Mutating a minibinder against an aphid SUMO protein

The target was small ubiquitin-related modifier 2-A-like, from Myzus persicae.

Target sequence: MSELCVLRILKTKKKSKMTVLEKKTPTNVDAPSSIMNRIICITVLSPDASRFLARVKMTTPLGRIMTAYCEINNIRETDVVFRFDGRRISSTDTALSFSIIDGDMIDAIHSN

Starting minibinder sequence: QLFPLSKAEQELMKKYKISDQEVYNEYIKNGGGSEQIYKIAIKLLWRDKYPNAYSDYKRIKNQ

Co-folded model of the target and the binder:
Amino acid sequence: MSELCVLRILKTKKKSKMTVLEKKTPTNVDAPSSIMNRIICITVLSPDASRFLARVKMTTPLGRIMTAYCEINNIRETDVVFRFDGRRISSTDTALSFSIIDGDMIDAIHSN
Amino acid sequence: QLFPLSKAEQELMKKYKISDQEVYNEYIKNGGGSEQIYKIAIKLLWRDKYPNAYSDYKRIKNQ
């Protein structure tokens, strides 16, 4: 079973601290230097400037991040829009398809 | 250059004298084979070797 999606959740306004849910990731590079297996850290920025950190493979559907974000923040997924570089993200998009790299930020926009 | 670059990308390549060969090398290093990987390779190269270009790029994209 390819695992691989480690979600990290940190809710601080000032200092983003990585909270590793479980795994060390220096080693997804043991394989060839293919970006398809690379795990990256994506930050989701809330309207109040708080941050939600997630570690996902470049090919993981971003819906996994969106769902986790909504669960942690007690918000319905229908009440949140996620955007990167001004483009709306759908649940089937990936970091690969959106050209998101390690350390990039996604904006969460609450509708209500 | 292997795939079309946006206007912002072209301007930053010129401003910081970033070579097409370096971008291609990064692209191959990351597996190659698609425009998606090419666009990611540009960002990785800039982040790693041309931080000023990367900062400018992010600033432009956040407008």

The structures and binding effects here are all model predictions, and experiments might show something different.

The L44V variant's predicted grip on the target was looser than that of the starting design, which remained the parent sequence. The binder's Leu44, in helix 3, had rested against the target's Ile101. With valine, the model could not settle on a bound arrangement. Valine is shorter and less suited to a helix, and either property may have mattered.

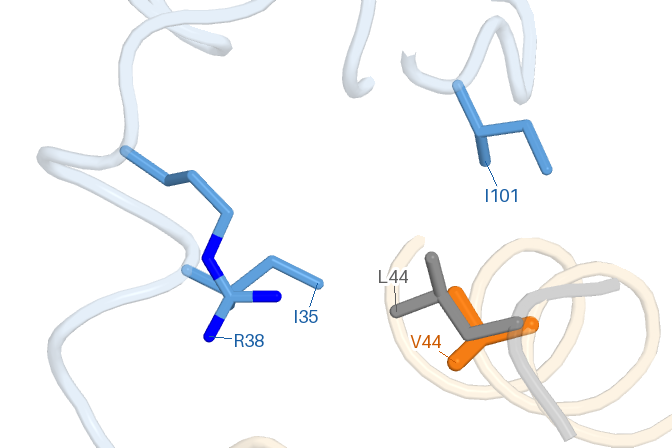
L44V near target Ile35, Arg38 and Ile101, with the old side chain in gray, the new one in orange and target residues in blue. Here and below, any dashes link polar atoms that lie close in one sampled model; the text goes by what most predictions agree on, which may be fewer bonds.

Set against the parent sequence, the K39I variant was predicted to bind tighter. Lys39 in binder helix 3 had only grazed the target's Ser99. Isoleucine sat snugly against it, and the binder's Gln36 gained a backbone hydrogen bond to the same serine. A compact, nonpolar side chain may have let the helix settle closer to this target loop. K39I was carried forward.

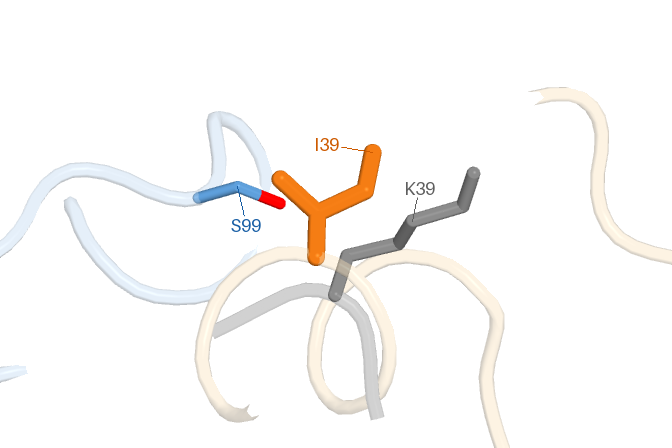
K39I beside target Ser99.

Computed affinity after I40T stood far below that of the parent sequence. Ile40, also in binder helix 3, had nestled among the target's Ile35, Met58, Leu96, Ser99 and Ile101, and the variant could not be placed reliably. Threonine keeps isoleucine's branched shape but is smaller and carries a hydroxyl, probably a poor match for this largely hydrophobic patch.

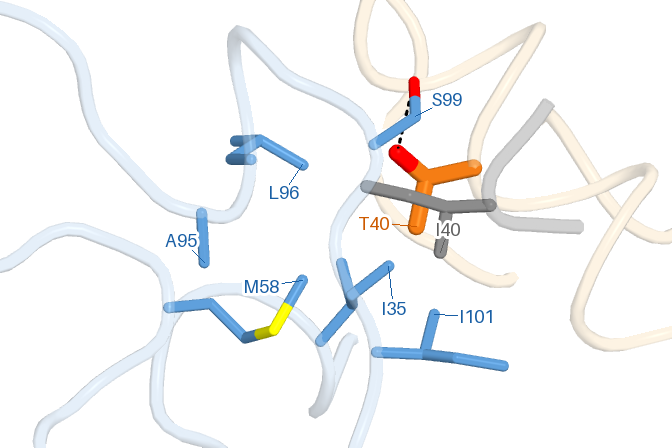
I40T among target Ile35, Met58, Ala95, Leu96, Ser99 and Ile101.

If tested, E35K would be expected to come out ahead of the parent sequence. Neither glutamate nor lysine at this position in binder helix 3 made a lasting contact with the target, so contacts did not explain the gain. The added positive charge might have suited a site containing the target's Asp85, Asp102 and Asp104. The mutation was kept.

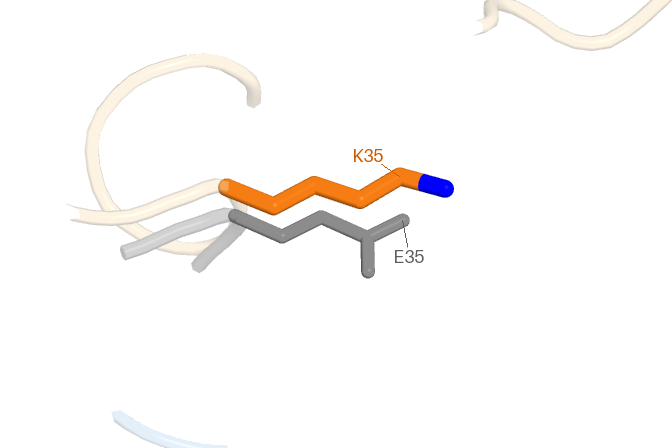
E35K, with no target residue close enough to be drawn.

In this model, Q1P+K61V appeared to leave the binder far better at binding, and the variant became the parent sequence. Binder position 1, in a loop, had no stable target contact before or after. In helix 4, Val61 lay against the target's Asp85, as Lys61 had done.

The changes in contact came nearby. The binder's Lys58 formed salt bridges with target Asp85 and Asp104, its Tyr54 settled against Asp104, and its Lys43 gave up a salt bridge to Asp104. Valine may have helped seat helix 4 on this acidic patch, but neither mutation was tried alone, so the credit belonged to the pair.

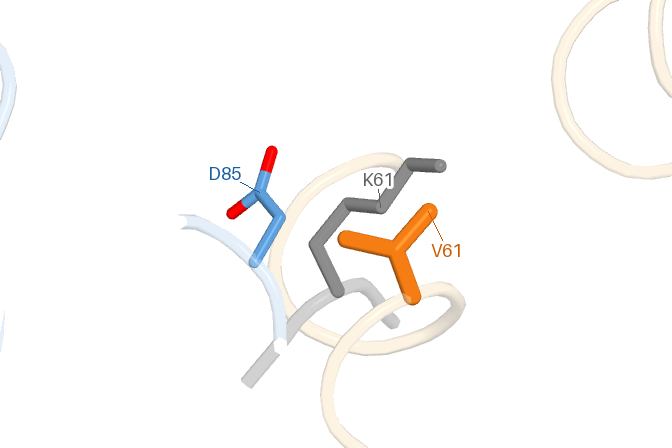
K61V beside target Asp85.

The I40T+R47M variant's modelled hold on the target was far looser than the parent sequence's, and no dependable complex emerged. The binder's Ile40 had been touching target Ile35, Leu96, Ser99 and Ile101, while Arg47, further along helix 3, lay against Ile101 and hydrogen bonded to the backbone of Asp102. A methionine side chain cannot donate that bond, but I40T had already done badly alone, leaving the cost of R47M unknown.

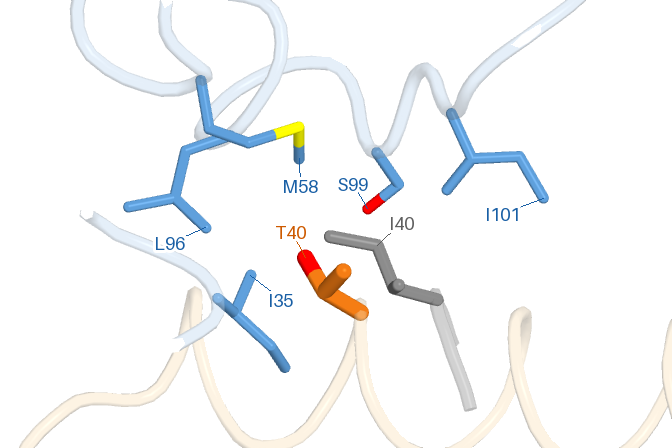
I40T with target Ile35, Met58, Leu96, Ser99 and Ile101.

Compared with the parent sequence, L44W+R47L was predicted to bind far more weakly. Both original helix 3 residues had leaned on the target's Ile101, and the model found no convincing placement for the variant. Tryptophan may have been too bulky, while leucine could not replace arginine's hydrogen bond to the target's Asp102 backbone. Their effects could not be separated.

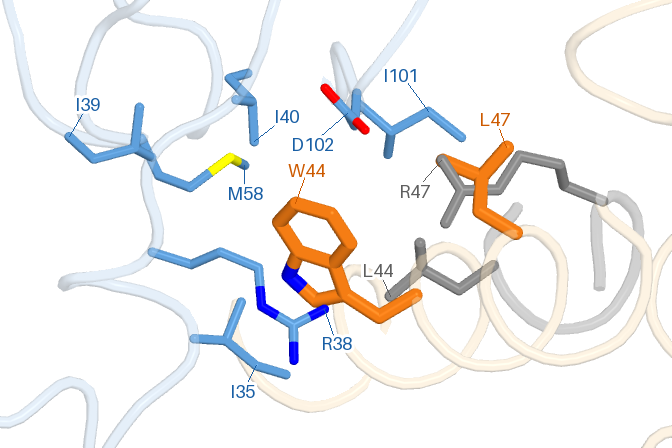
L44W+R47L near target Ile35, Arg38, Ile39, Ile40, Met58, Ile101 and Asp102.

Predicted affinity after I18V rose above that of the parent sequence, and the mutation was carried forward. This binder loop position made no consistent contact with the target as either isoleucine or valine. Trimming the side chain might have affected the binder's own fold, but the interface offered no explanation.

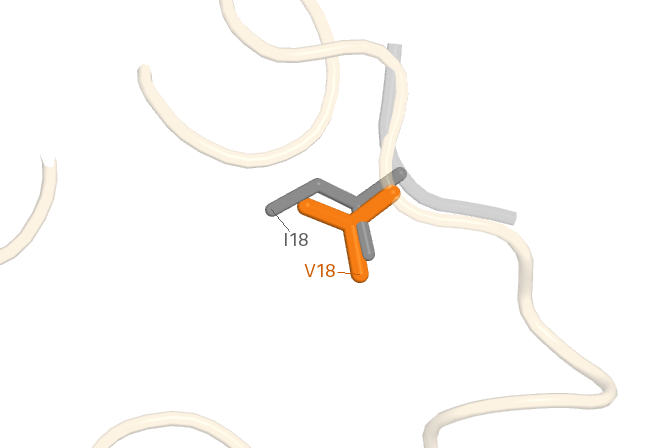
I18V, with no target residue near enough to show.

In a test, K58Q would be expected to finish far behind the parent sequence. Lys58 in binder helix 4 had formed salt bridges with target Asp85 and Asp104, whereas neutral glutamine only brushed Gly103 and Asp104. The binder's Arg47 also lost hold of target Ile101 and Asp102, and its Tyr54 no longer pressed against Asp104. Binder Lys43 regained its salt bridge to Asp104, which apparently could not make up for the missing charge on helix 4.

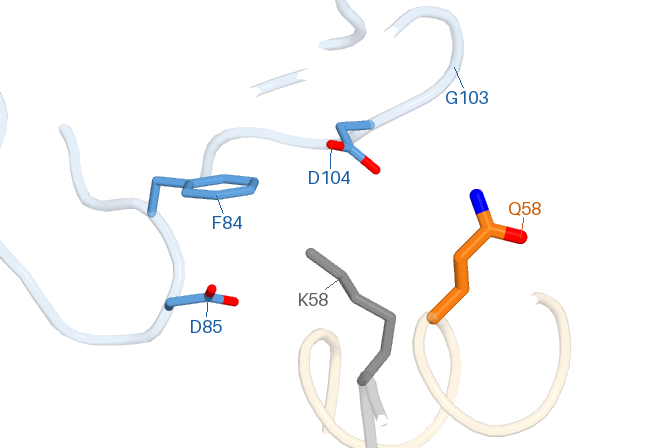
K58Q with target Phe84, Asp85, Gly103 and Asp104.

As modelled, Y54R left the binder far worse at binding. Tyr54 in helix 4 had lain against the target's Ile101 and Asp104 and hydrogen bonded to the latter. Arginine instead met target Gly103 and bonded to its backbone. The binder's Arg47 lost its contacts with Ile101 and Asp102, and the salt bridge to Asp104 passed from binder Lys58 to Lys43. Even beside an acidic patch, positive charge seemed a poor substitute for tyrosine's ring and hydroxyl.

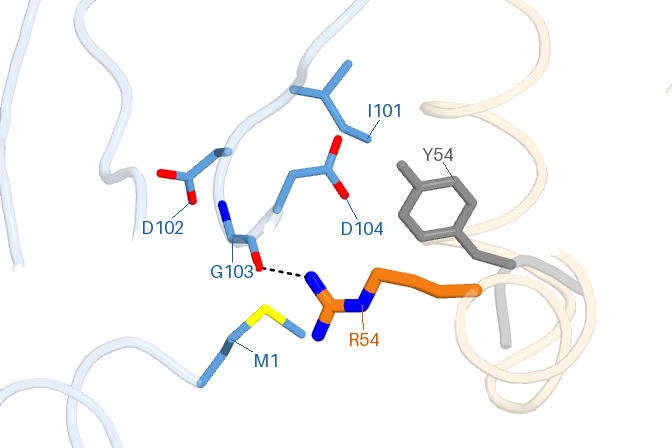
Y54R near target Met1, Ile101, Asp102, Gly103 and Asp104.

The K43T variant's computed grip was far looser than that of the parent sequence. Lys43 in binder helix 3 had stretched along the target's Ile101 and donated a hydrogen bond to the backbone of Ser99. With threonine, the binding arrangement became uncertain. The short side chain probably lacked the reach for either job.

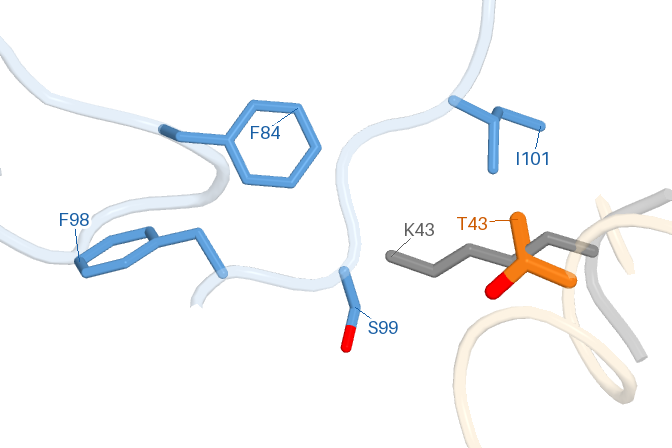
K43T with target Phe84, Phe98, Ser99 and Ile101.

Next to the parent sequence, I40A+V61I was predicted to be a far weaker binder. Ala40 only skimmed the target's Ile35, Ser99 and Ile101 and no longer reached Leu96, while Ile61 kept valine's contact with target Asp85. Elsewhere on the binder, Asn30 gained a backbone-to-backbone hydrogen bond with Ile35, Gln36 replaced Ile37 against Leu96, and Lys58 leaned onto Asp85. Lost bulk at position 40 was the likelier cause, although neither mutation was isolated.

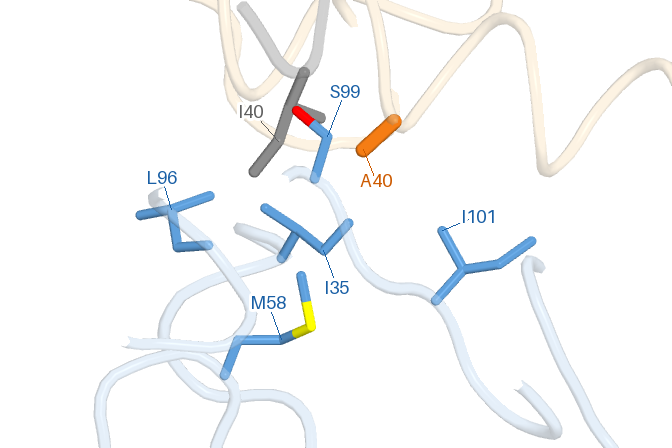
I40A among target Ile35, Met58, Leu96, Ser99 and Ile101.

Modelled affinity after I40T, now tried alone on the updated parent sequence, fell far below that parent's. This time there was a complex to inspect. The binder's Thr40 kept contact with target Ile35 but lost Leu96, Ser99 and Ile101. Binder Gln36 again displaced Ile37 at Leu96, and Lys43 came to rest on Ser99. These adjustments apparently could not compensate for an underfilled hydrophobic patch.

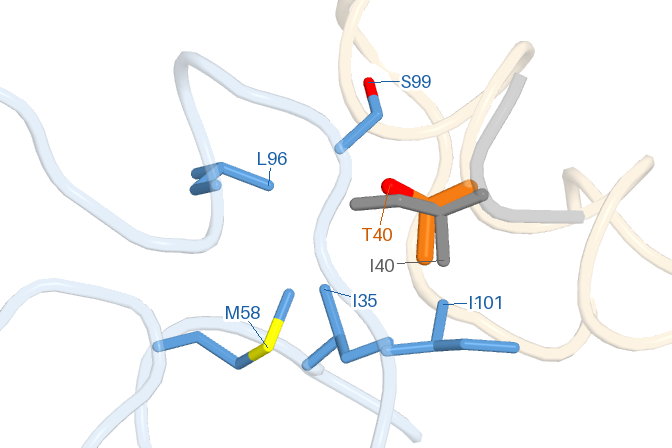
I40T alongside target Ile35, Met58, Leu96, Ser99 and Ile101.

If tested, N30L+K58L would be expected to trail the parent sequence by a wide margin. In binder helix 2, Leu30 made fuller contact with target Ile35 than Asn30, which by now only grazed it. Leu58, however, lost the salt bridges to target Asp85 and Asp104 and scarcely reached the latter. Binder Ile37 slipped off Leu96 and Tyr54 lost its close fit against Asp104, while Lys43 recovered its salt bridge there. The resemblance to K58Q suggested that the lost charge mattered, but N30L's own effect remained unknown.

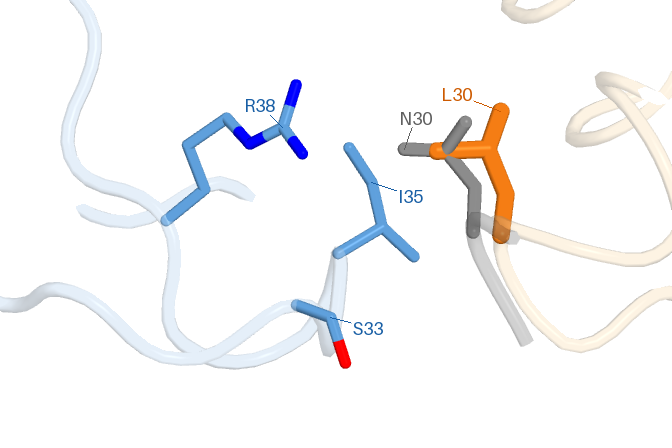
N30L near target Ser33, Ile35 and Arg38.

In the model, I40Q made the binder far worse at engaging the target. Glutamine retained contact with target Ser99 and Ile101, reached Met58 and hydrogen bonded to the backbone of Ile100, but abandoned Ile35 and Leu96. The binder also added contacts from Gln36 to Leu96 and from Lys58 to Asp85. A new hydrogen bond seemed to be worth much less here than isoleucine's nonpolar fit.

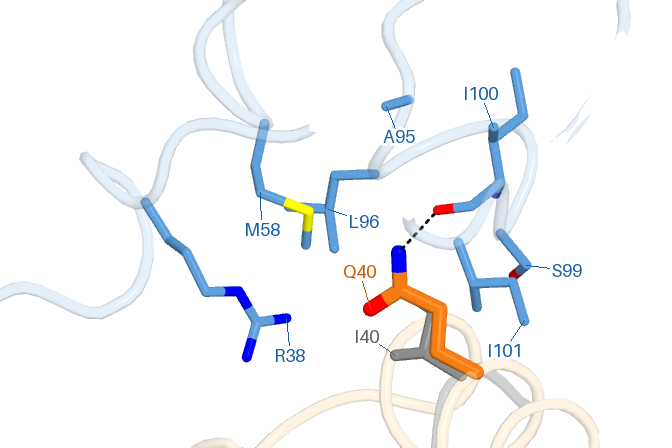
I40Q with target Arg38, Met58, Ala95, Leu96, Ser99, Ile100 and Ile101.

The V61N variant's predicted hold was far looser than the parent sequence's. Valine in binder helix 4 had sat against the target's Asp85, which asparagine hardly met. The binder's Lys58 lost its salt bridges to Asp85 and Asp104, and Tyr54 stopped pressing on Asp104. These were the contacts that had arrived with Q1P+K61V, supporting the idea that position 61 helped align its neighbours.

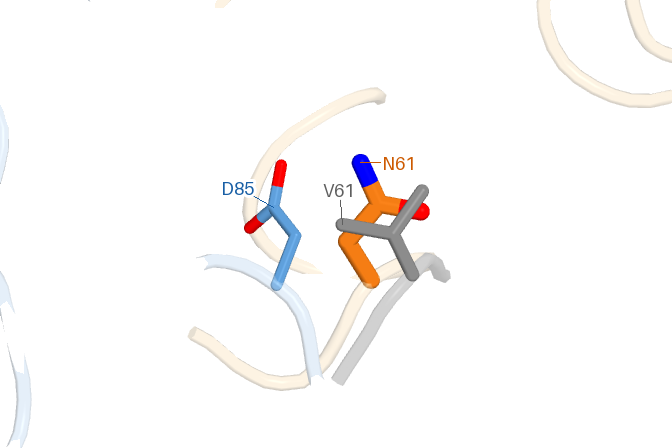
V61N beside target Asp85.

Against the parent sequence, K58R was computed to bind far more weakly. Arginine kept the salt bridge to target Asp85 and lay against Phe84, but it did not bridge to Asp104, and the binder's Tyr54 lost its snug contact with that residue too. Since the charge was unchanged, shape probably mattered, with lysine's small tip fitting between the aspartates better than arginine's broad, flat one.

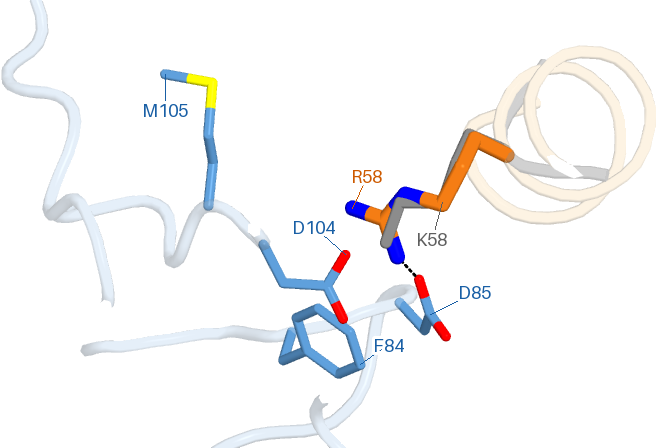
K58R with target Phe84, Asp85, Asp104 and Met105.

Predicted affinity after Q36E stood about level with that of the parent sequence, and the mutation was not kept. In binder helix 3, glutamate reproduced glutamine's contact with target Ser97 and its backbone hydrogen bond to Ser99. The side chains are nearly the same shape, and these contacts appeared indifferent to the added charge.

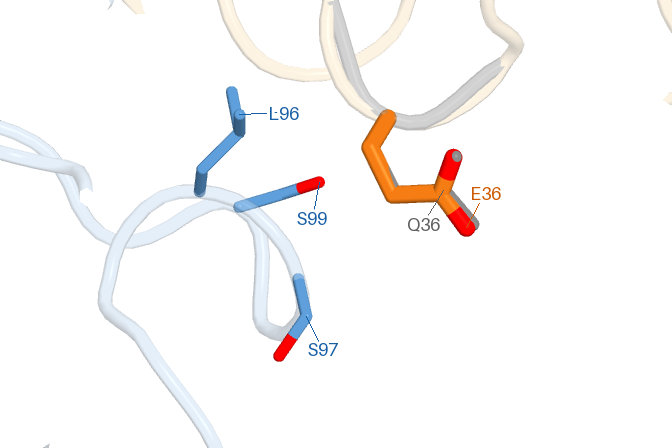
Q36E near target Leu96, Ser97 and Ser99.

Put to a test, Y54F would be expected to land far behind the parent sequence. Phenylalanine in binder helix 4 still rested on the target's Ile101 but lost both the hydrogen bond and the close contact with Asp104, which paired with binder Lys43 again. Because the mutation removed only a hydroxyl, that group's bond to Asp104 was probably a major part of tyrosine's value.

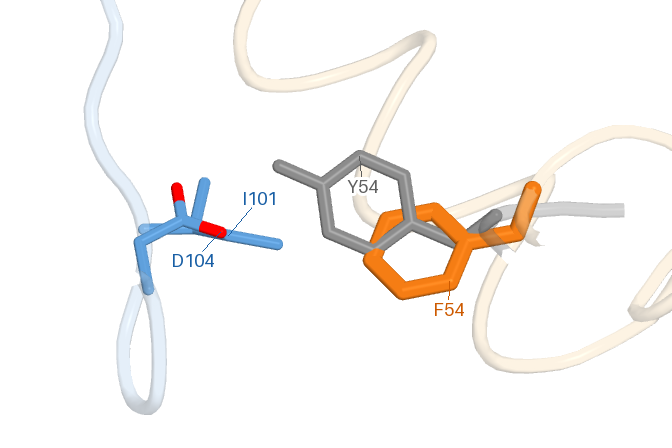
Y54F beside target Ile101 and Asp104.

The best design overall carried Q1P+I18V+E35K+K39I+K61V. It was predicted to bind far better than the starting design, with a confidently modelled interface.

Final minibinder sequence: PLFPLSKAEQELMKKYKVSDQEVYNEYIKNGGGSKQIYIIAIKLLWRDKYPNAYSDYKRIVNQ

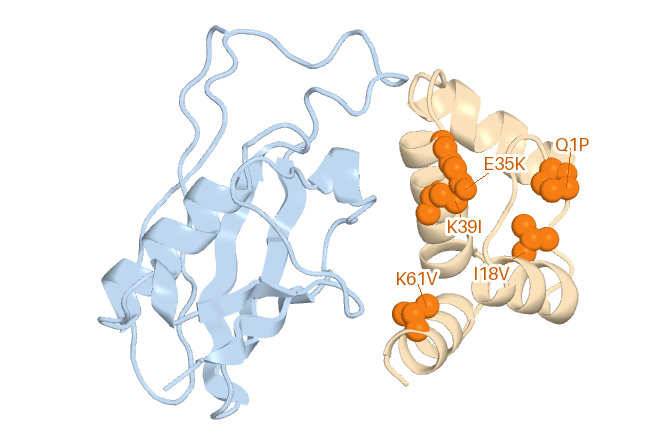
The whole final complex, with the target in pale blue, the binder in pale orange and the side chains that differ from the start as orange spheres.

For this target, the predictions favor a binder whose helix 3 covers the hydrophobic patch around target Ile35, Leu96 and Ile101. Binder Ile40 belongs at its centre, flanked by Ile37 and Leu44, with Ile39 against target Ser99. The long side chains of binder Lys43 and Arg47 suit the edge, where they can lie along Ile101 and hydrogen bond to the target's backbone, although Arg47 was never changed alone. Binder position 36 accepts glutamine or glutamate.

On helix 4, the predictions favor a precise match to the target's Asp85 and Asp104: tyrosine at binder position 54 for its ring and hydroxyl, lysine at 58 to bridge the aspartates, and valine at 61 against Asp85, to which binder Asn62 also hydrogen bonds. Away from the contacts, they prefer Lys35 and Val18 on the binder for reasons that remain unclear, while Pro1 was only gained together with Val61.

The changes they disfavor are smaller or polar residues at binder position 40, shorter ones at 43 or 44, asparagine at 61, and loss of the charge at 58. Even swaps that look conservative, such as K58R and Y54F, carry a large predicted cost, so the acidic patch appears to need the matching shape and hydrogen bonding as well as the opposite charge.